The target is an FMN reductase from the Terrabacteria group, an enzyme that reduces flavin mononucleotide. Its site is built mostly from loops and nearby helices, mixing polar side chains, exposed backbone and aromatic rings.

Target sequence: MKKILFIVGSLRQNSFNKQLSEFVAKELKGKAEVSYLDYSKLPLMNQDIERDDLQVIQEIRKQIKEADLLWVFSPIYNKNMPGGLKNLFDWLSRSLDKNNPKGESAIHNKKVTVSSVGAGGFDYLFDSFTDLLKFIRTNVVGEFSDIPINPEAWNTGNITLSPESIHKIEKQISAVLEN

Starting minibinder, 68 residues: QRRFLVKDGDGWEEVTEDEFIEALAFKLSYEDDDFLGMDVDDPEYRRFLEQVIDVLDEDGVVRLELPF

Computed backbone of the complex, before any changes:
Amino acid sequence: MKKILFIVGSLRQNSFNKQLSEFVAKELKGKAEVSYLDYSKLPLMNQDIERDDLQVIQEIRKQIKEADLLWVFSPIYNKNMPGGLKNLFDWLSRSLDKNNPKGESAIHNKKVTVSSVGAGGFDYLFDSFTDLLKFIRTNVVGEFSDIPINPEAWNTGNITLSPESIHKIEKQISAVLEN
Amino acid sequence: QRRFLVKDGDGWEEVTEDEFIEALAFKLSYEDDDFLGMDVDDPEYRRFLEQVIDVLDEDGVVRLELPF
């Protein structure tokens, strides 16, 4: 059974992107093993602390290596990915061999896909992710899903997925399960 | 014709639709990081804000309380 690691870019409780991840997890029940990456304690990437072999990055790298696929659920912050996600990928891009800066990272050739719940700006976000994920030598899977927020959600705090959005997600799930 | 009312602590003020849209965008961004830095001039986001106005509309009157 595939092991899929979910990475949610918004850290607040009950965020819209967390809610989308919960819908996807429900759809994967019995088809894949789903777990969530906790990167909330990962410090900003800094060469001075990289040498300290921090336990938090060791544990994150272990979960990344054990996963068959990473599924990122990201809001759009200022036409881009959240700073926390960028920092995570900055850490994950680093060579595991301290004597070879061109060596393989924990994320090398890792299968990755992206979904976003937002009110606009999906092209900016997806272009940024596409450039980043290809540059750090991951293996992008499926078509990224752009999921519009329904207008009631800002007041209710909960998203409602349209039939079109559900279809995008189901197509993305099929691609994820077949790769 | 729709009337747009905004409250900012001192009472209700009638505003233009464009002023209401800007106030709504501010409130969303202030209260919810899922709207952080959204561009009011983006047609996709503008359409979303107009849909929110439709939900808020009570018999032609649209009201918004700012978080102050």

Every structure and binding outcome here is a computational prediction, with no assay behind it. Each candidate modifies the incumbent, the best design so far. The binder residues discussed lie between positions 24 and 64; all others belong to the target.

Does D34E+M38Y make a better or a worse binder? In the binder's loop, Asp34 forms a salt bridge with target Arg12 and touches Phe16, while Met38 rests against Ala119 and Gly120.

A better one, by prediction, and both replacements stay. Glu34 hydrogen-bonds to target Ser10, Ser15 and Asn17 and the backbone of Phe16 and Asn17, suggesting that its extra length reaches a polar pocket. Tyr38 keeps methionine's contacts and bonds to Ala119's backbone. Either could contribute, despite a lost salt bridge between binder Asp39 and target Lys79.

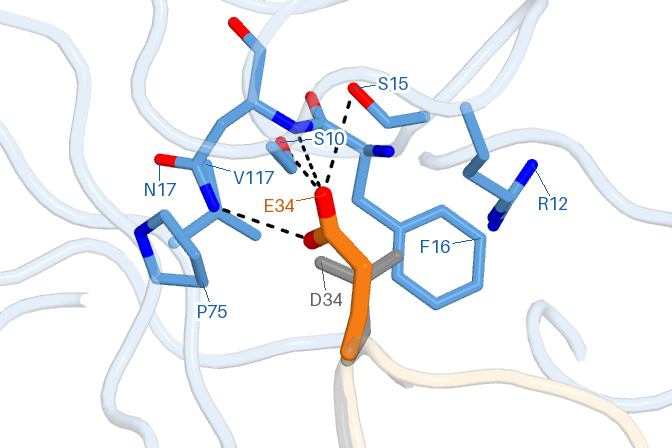
D34E near Ser10, Ser15, Phe16 and Asn17, with the old side chain gray, the new one orange and target residues blue. These views use one predicted model apiece and draw its polar contacts as dashes; only those that persist from model to model count as bonds in the text.

What is the expected outcome of L28Y+D33A? Leu28, in the binder's first helix, touches target Trp154; loop residue Asp33 pairs with Arg12 and hydrogen-bonds to Tyr77.

Probably greatly diminished binding. Ala33 only grazes Tyr77, and although Tyr28 still meets Trp154, binder Val52 and Leu56 lose that ring. Missing polar bonds, crowding by tyrosine, or both could be responsible.

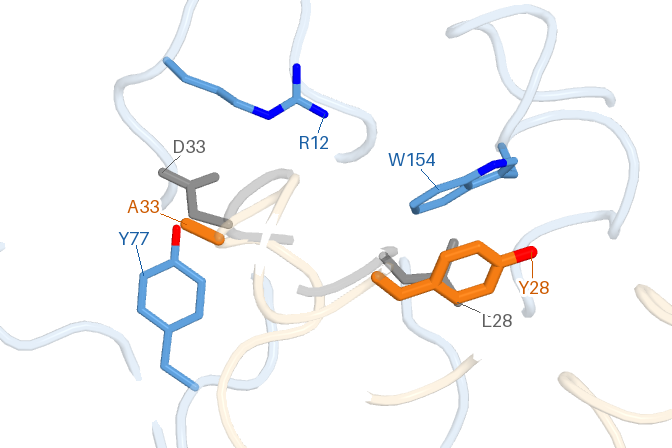
L28Y+D33A with target Arg12, Tyr77 and Trp154.

What happens to binding with L28M+Y45F? Binder Leu28 lies against Trp154, and Tyr45, in the second helix, against Ala119.

Predicted binding improves, making this the incumbent. Both new residues keep the same partners, while binder Leu24 gains contact with Trp154 and Leu56 loses it. Flexible methionine may fit the ring better, or phenylalanine may suit its nonpolar neighbor, but the contacts don't settle it.

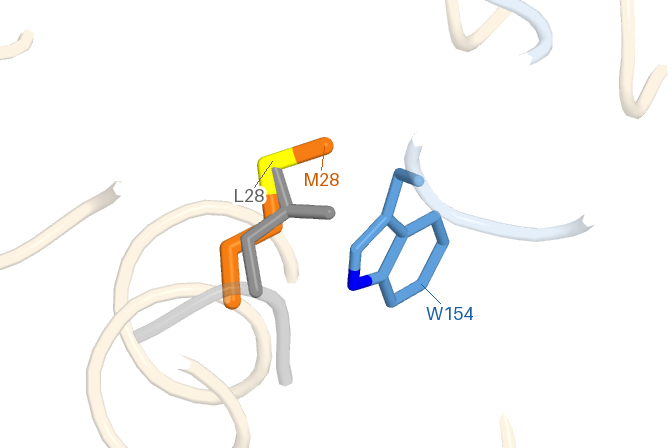
L28M beside target Trp154.

Is the binder worse after L36V+F48S? Its Leu36 leans on target Tyr77 and bonds backbone to backbone with Asn78, while Phe48 covers Ala119 and Ile149.

Yes, it is predicted to bind far worse. Val36 preserves the backbone bond but loses Tyr77, and Ser48 scarcely reaches Ala119. Both remove hydrophobic surface, the likely cost.

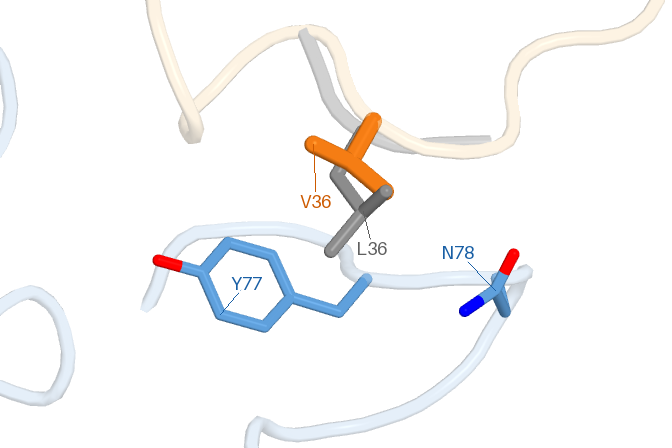
L36V with target Tyr77 and Asn78.

How does D32Q+G37L compare with the incumbent? In the binder's loop, Asp32 makes a salt bridge to Arg12, and Gly37 brushes Asn78.

It is expected to underperform badly. The binder cannot be placed reliably, so there are no contacts to interpret. One possibility is that the loop needs glycine's small size or backbone freedom.

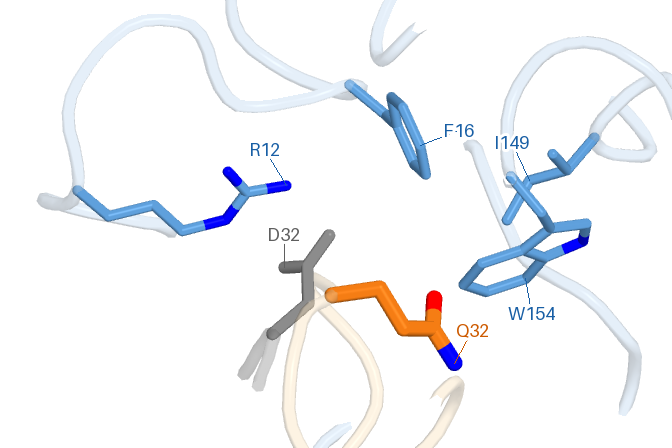
D32Q with target Arg12, Phe16, Ile149 and Trp154.

Is the E34R+V52A candidate going to bind worse? Binder Glu34 occupies the pocket around Ser10 and Asn17, and Val52 contacts Pro151 and Trp154 from the second helix.

Yes, far worse in the prediction. Arg34 abandons the pocket's hydrogen bonds for Trp154's backbone and brings positive charge close to target Arg12. Ala52 hardly meets Pro151, and binder Asp33 loses Tyr77. Repulsion and thinner packing plausibly combine.

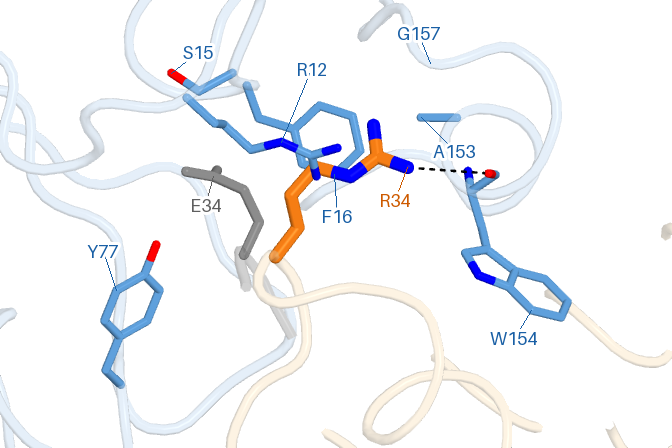
E34R with target Arg12, Ser15, Phe16 and Trp154.

Would M28L+D33V give a better or a worse binder? Its Met28 sits on Trp154, while Asp33 bonds to Arg12 and Tyr77.

A much worse one, as modelled. Val33 touches Arg12 and bonds to Tyr77 through its backbone, but cannot form a salt bridge. Leu28 retains Trp154, yet binder Leu24 and Lys27 lose it, and Phe35 leaves target Phe16. Both helix and loop appear less well seated.

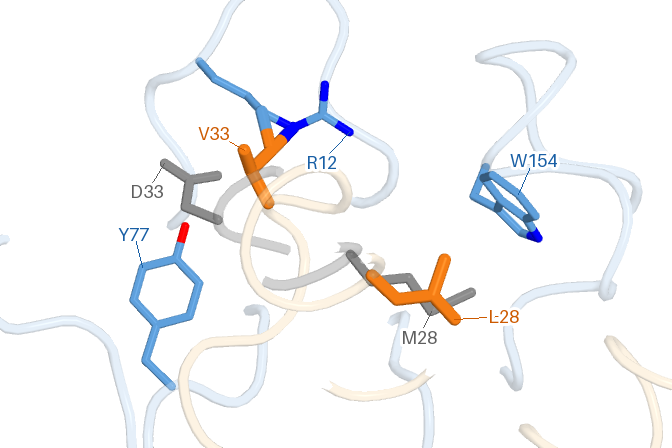
M28L+D33V with target Arg12, Tyr77 and Trp154.

What should we expect from M28L+Y38Q? Binder Met28 contacts Trp154, and Tyr38 lies across Ala119 and Gly120, bonding to the former's backbone.

Diminished binding is predicted. Gln38 bonds to Gly120's backbone but lacks the ring's packing, and with Leu28 on Trp154, binder Leu24 again loses that contact. These losses may outweigh salt bridges regained elsewhere.

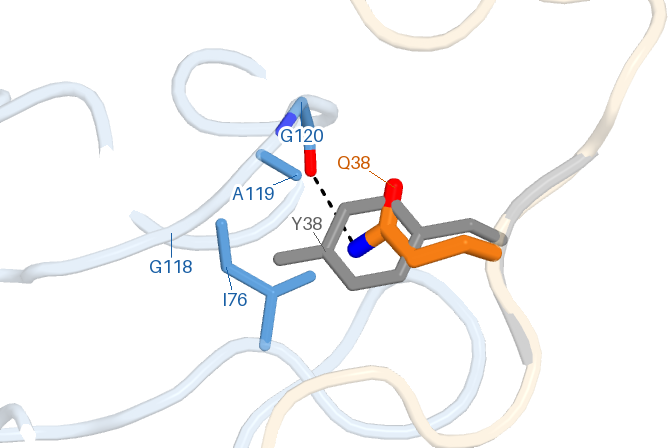
Y38Q with target Ile76, Gly118, Ala119 and Gly120.

What happens when the binder carries E34D+L36I? Its Glu34 hydrogen-bonds to Ser10 and Asn17, and Leu36 engages Tyr77 and Asn78.

Computed binding deteriorates. Ile36 keeps leucine's contacts, whereas Asp34 pairs with Arg12 and gives up Ser10 and Asn17. This suggests that reach matters as well as charge at position 34, though isoleucine's shape could also contribute.

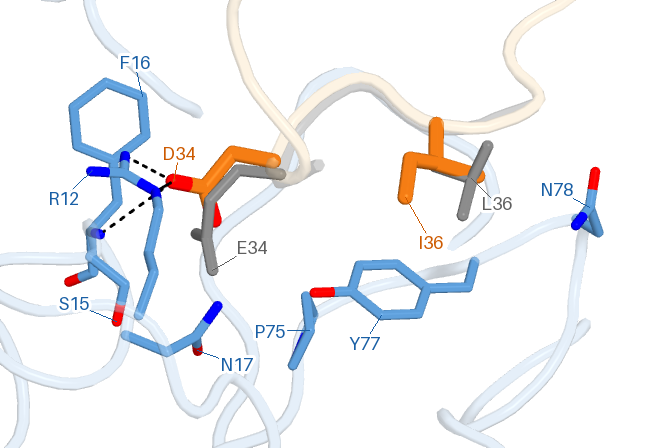
E34D+L36I with target Arg12, Phe16, Asn17, Tyr77 and Asn78.

Does F35D+Q51L leave the binder worse than the incumbent? Its loop residue Phe35 nestles among Phe16, Ala119, Ile149 and Trp154, while Gln51, in the second helix, touches Pro151.

Yes, predicted binding is far worse, and no dependable arrangement of the complex emerges. Putting a charge into a hydrophobic hollow is the likelier problem, but Leu51's effect cannot be separated.

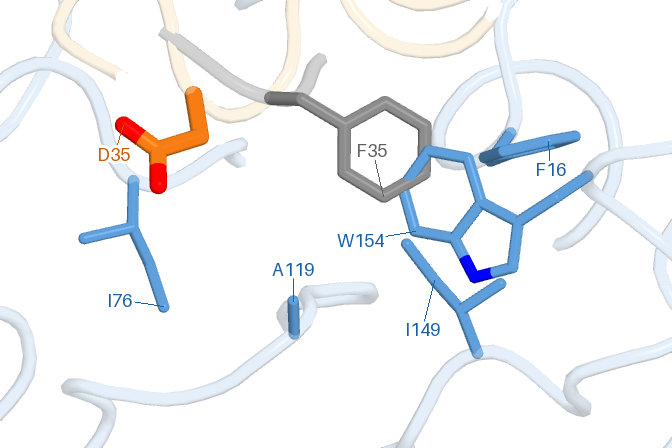
F35D with target Phe16, Ala119, Ile149 and Trp154.

How does L24V+L64G fare against the incumbent? Leu24, in the binder's first helix, rests on Trp154, which Leu64 only skims from the third strand.

It is predicted to underperform. Val24 still touches Trp154, and Gly64 makes no lasting target contact. The contacts explain little; glycine might destabilize the binder's own strand.

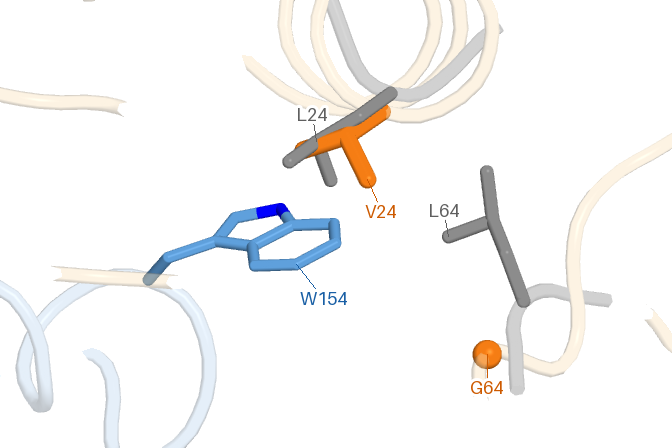
L24V+L64G with target Trp154.

Will M28V+E44K bind worse? Binder Met28 meets Trp154, and Glu44, in the second helix, meets Gly120.

Yes, worse by prediction. Both replacements keep those partners, and binder Tyr38 and Phe48 even gain contacts, so the reason is unclear. Valine's poorer fit in helices and the charge reversal are both possibilities.

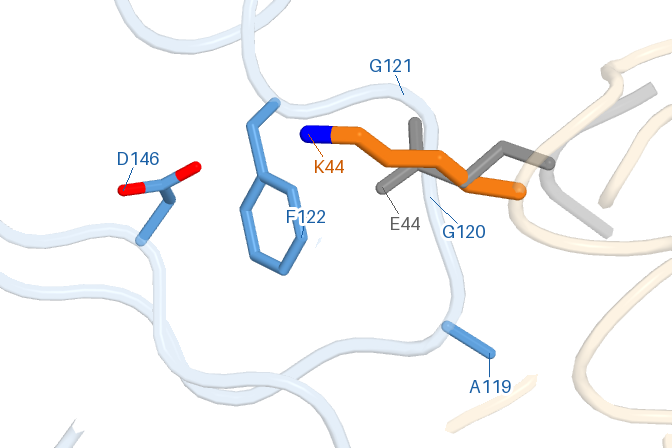
E44K with target Gly120, Gly121, Phe122 and Asp146.

Does E31I+D32N make the binder better or worse? Its Glu31, in the first helix, just brushes Trp154, while Asp32 forms a salt bridge with Arg12.

Better, according to the prediction, and this becomes the incumbent. Ile31 settles against Trp154, Asn32 hydrogen-bonds to Arg12, and binder Phe48 gains Pro151. Extra hydrophobic cover for the tryptophan is a plausible benefit, though neither replacement is tested alone.

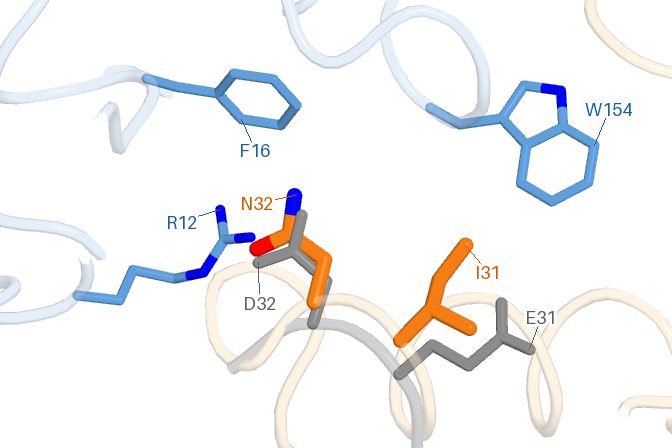
E31I+D32N with target Arg12, Phe16 and Trp154.

What is the expected result of E34D+L36V? Binder Glu34 bonds within the Ser10 and Asn17 pocket and touches Pro75; Leu36 contacts Tyr77 and Asn78.

Probably diminished binding. Asp34 again trades Ser10 and Asn17 for Arg12, while Val36 holds Asn78's backbone but loses Tyr77. Both side chains seem too short for the incumbent's contacts.

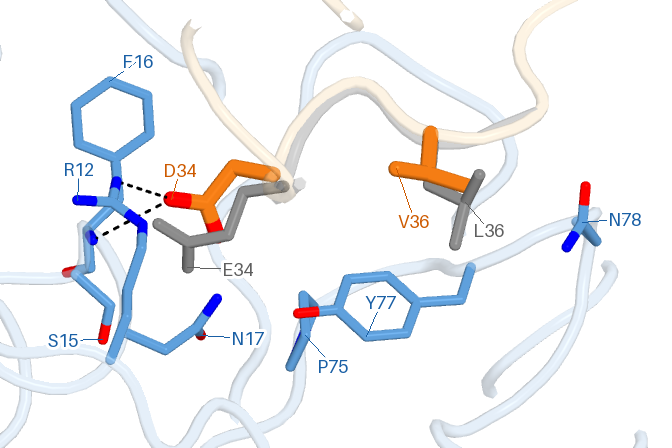
E34D+L36V with target Arg12, Asn17, Pro75, Tyr77 and Asn78.

What becomes of binding with N32D+L36A? Binder Asn32 hydrogen-bonds to Arg12, and Leu36 lies against Tyr77 while bonding to Asn78's backbone.

Predicted binding deteriorates sharply. Ala36 loses both the packing and the backbone bond, while binder Asp32, Asp33 and Glu34 all form salt bridges with Arg12. Since earlier incumbents carry Asp32, alanine is the likelier cause.

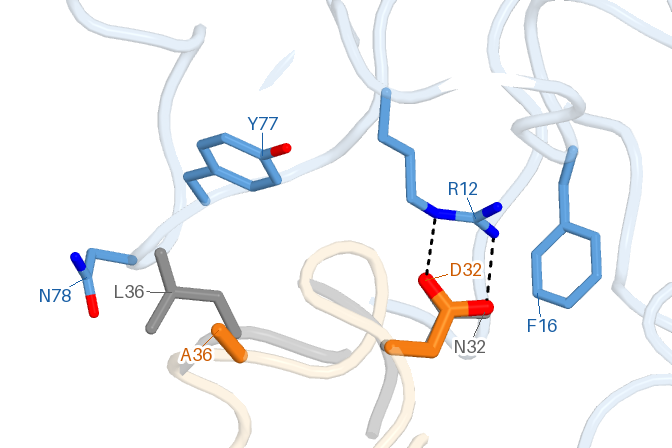
N32D+L36A with target Arg12, Phe16, Tyr77 and Asn78.

The best design overall carries L28M+E31I+D32N+D34E+M38Y+Y45F. It is predicted to bind far better than the start, with a confidently modelled interface.

Final sequence: QRRFLVKDGDGWEEVTEDEFIEALAFKMSYINDEFLGYDVDDPEFRRFLEQVIDVLDEDGVVRLELPF

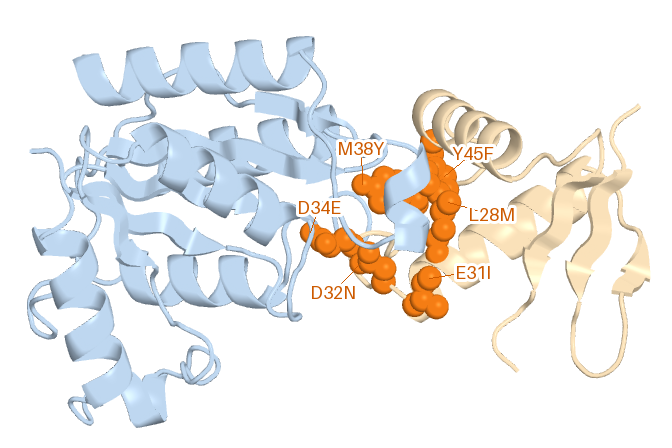
The final complex, with the target pale blue, the binder pale orange and side chains that differ from the start as orange spheres.

What does this target want? Because replacements come in pairs, preferences at single positions are inferences. The predictions favor hydrophobic cover around target Trp154, supplied by binder Leu24, Met28, Ile31, Phe35 and Val52, and aromatic rings at binder positions 38, 45 and 48 against target Ala119.

In the binder's loop, they favor glutamate at 34 to reach Ser10 and Asn17, aspartate at 33 to bond with Tyr77, and leucine at 36 to lie against that ring. Neutral asparagine serves at 32, and glycine is the safer choice at 37.

They disfavor trimming hydrophobic side chains, putting charge at 35 or positive charge at 34, and trading close packing or the pocket's hydrogen bonds for more salt bridges to target Arg12.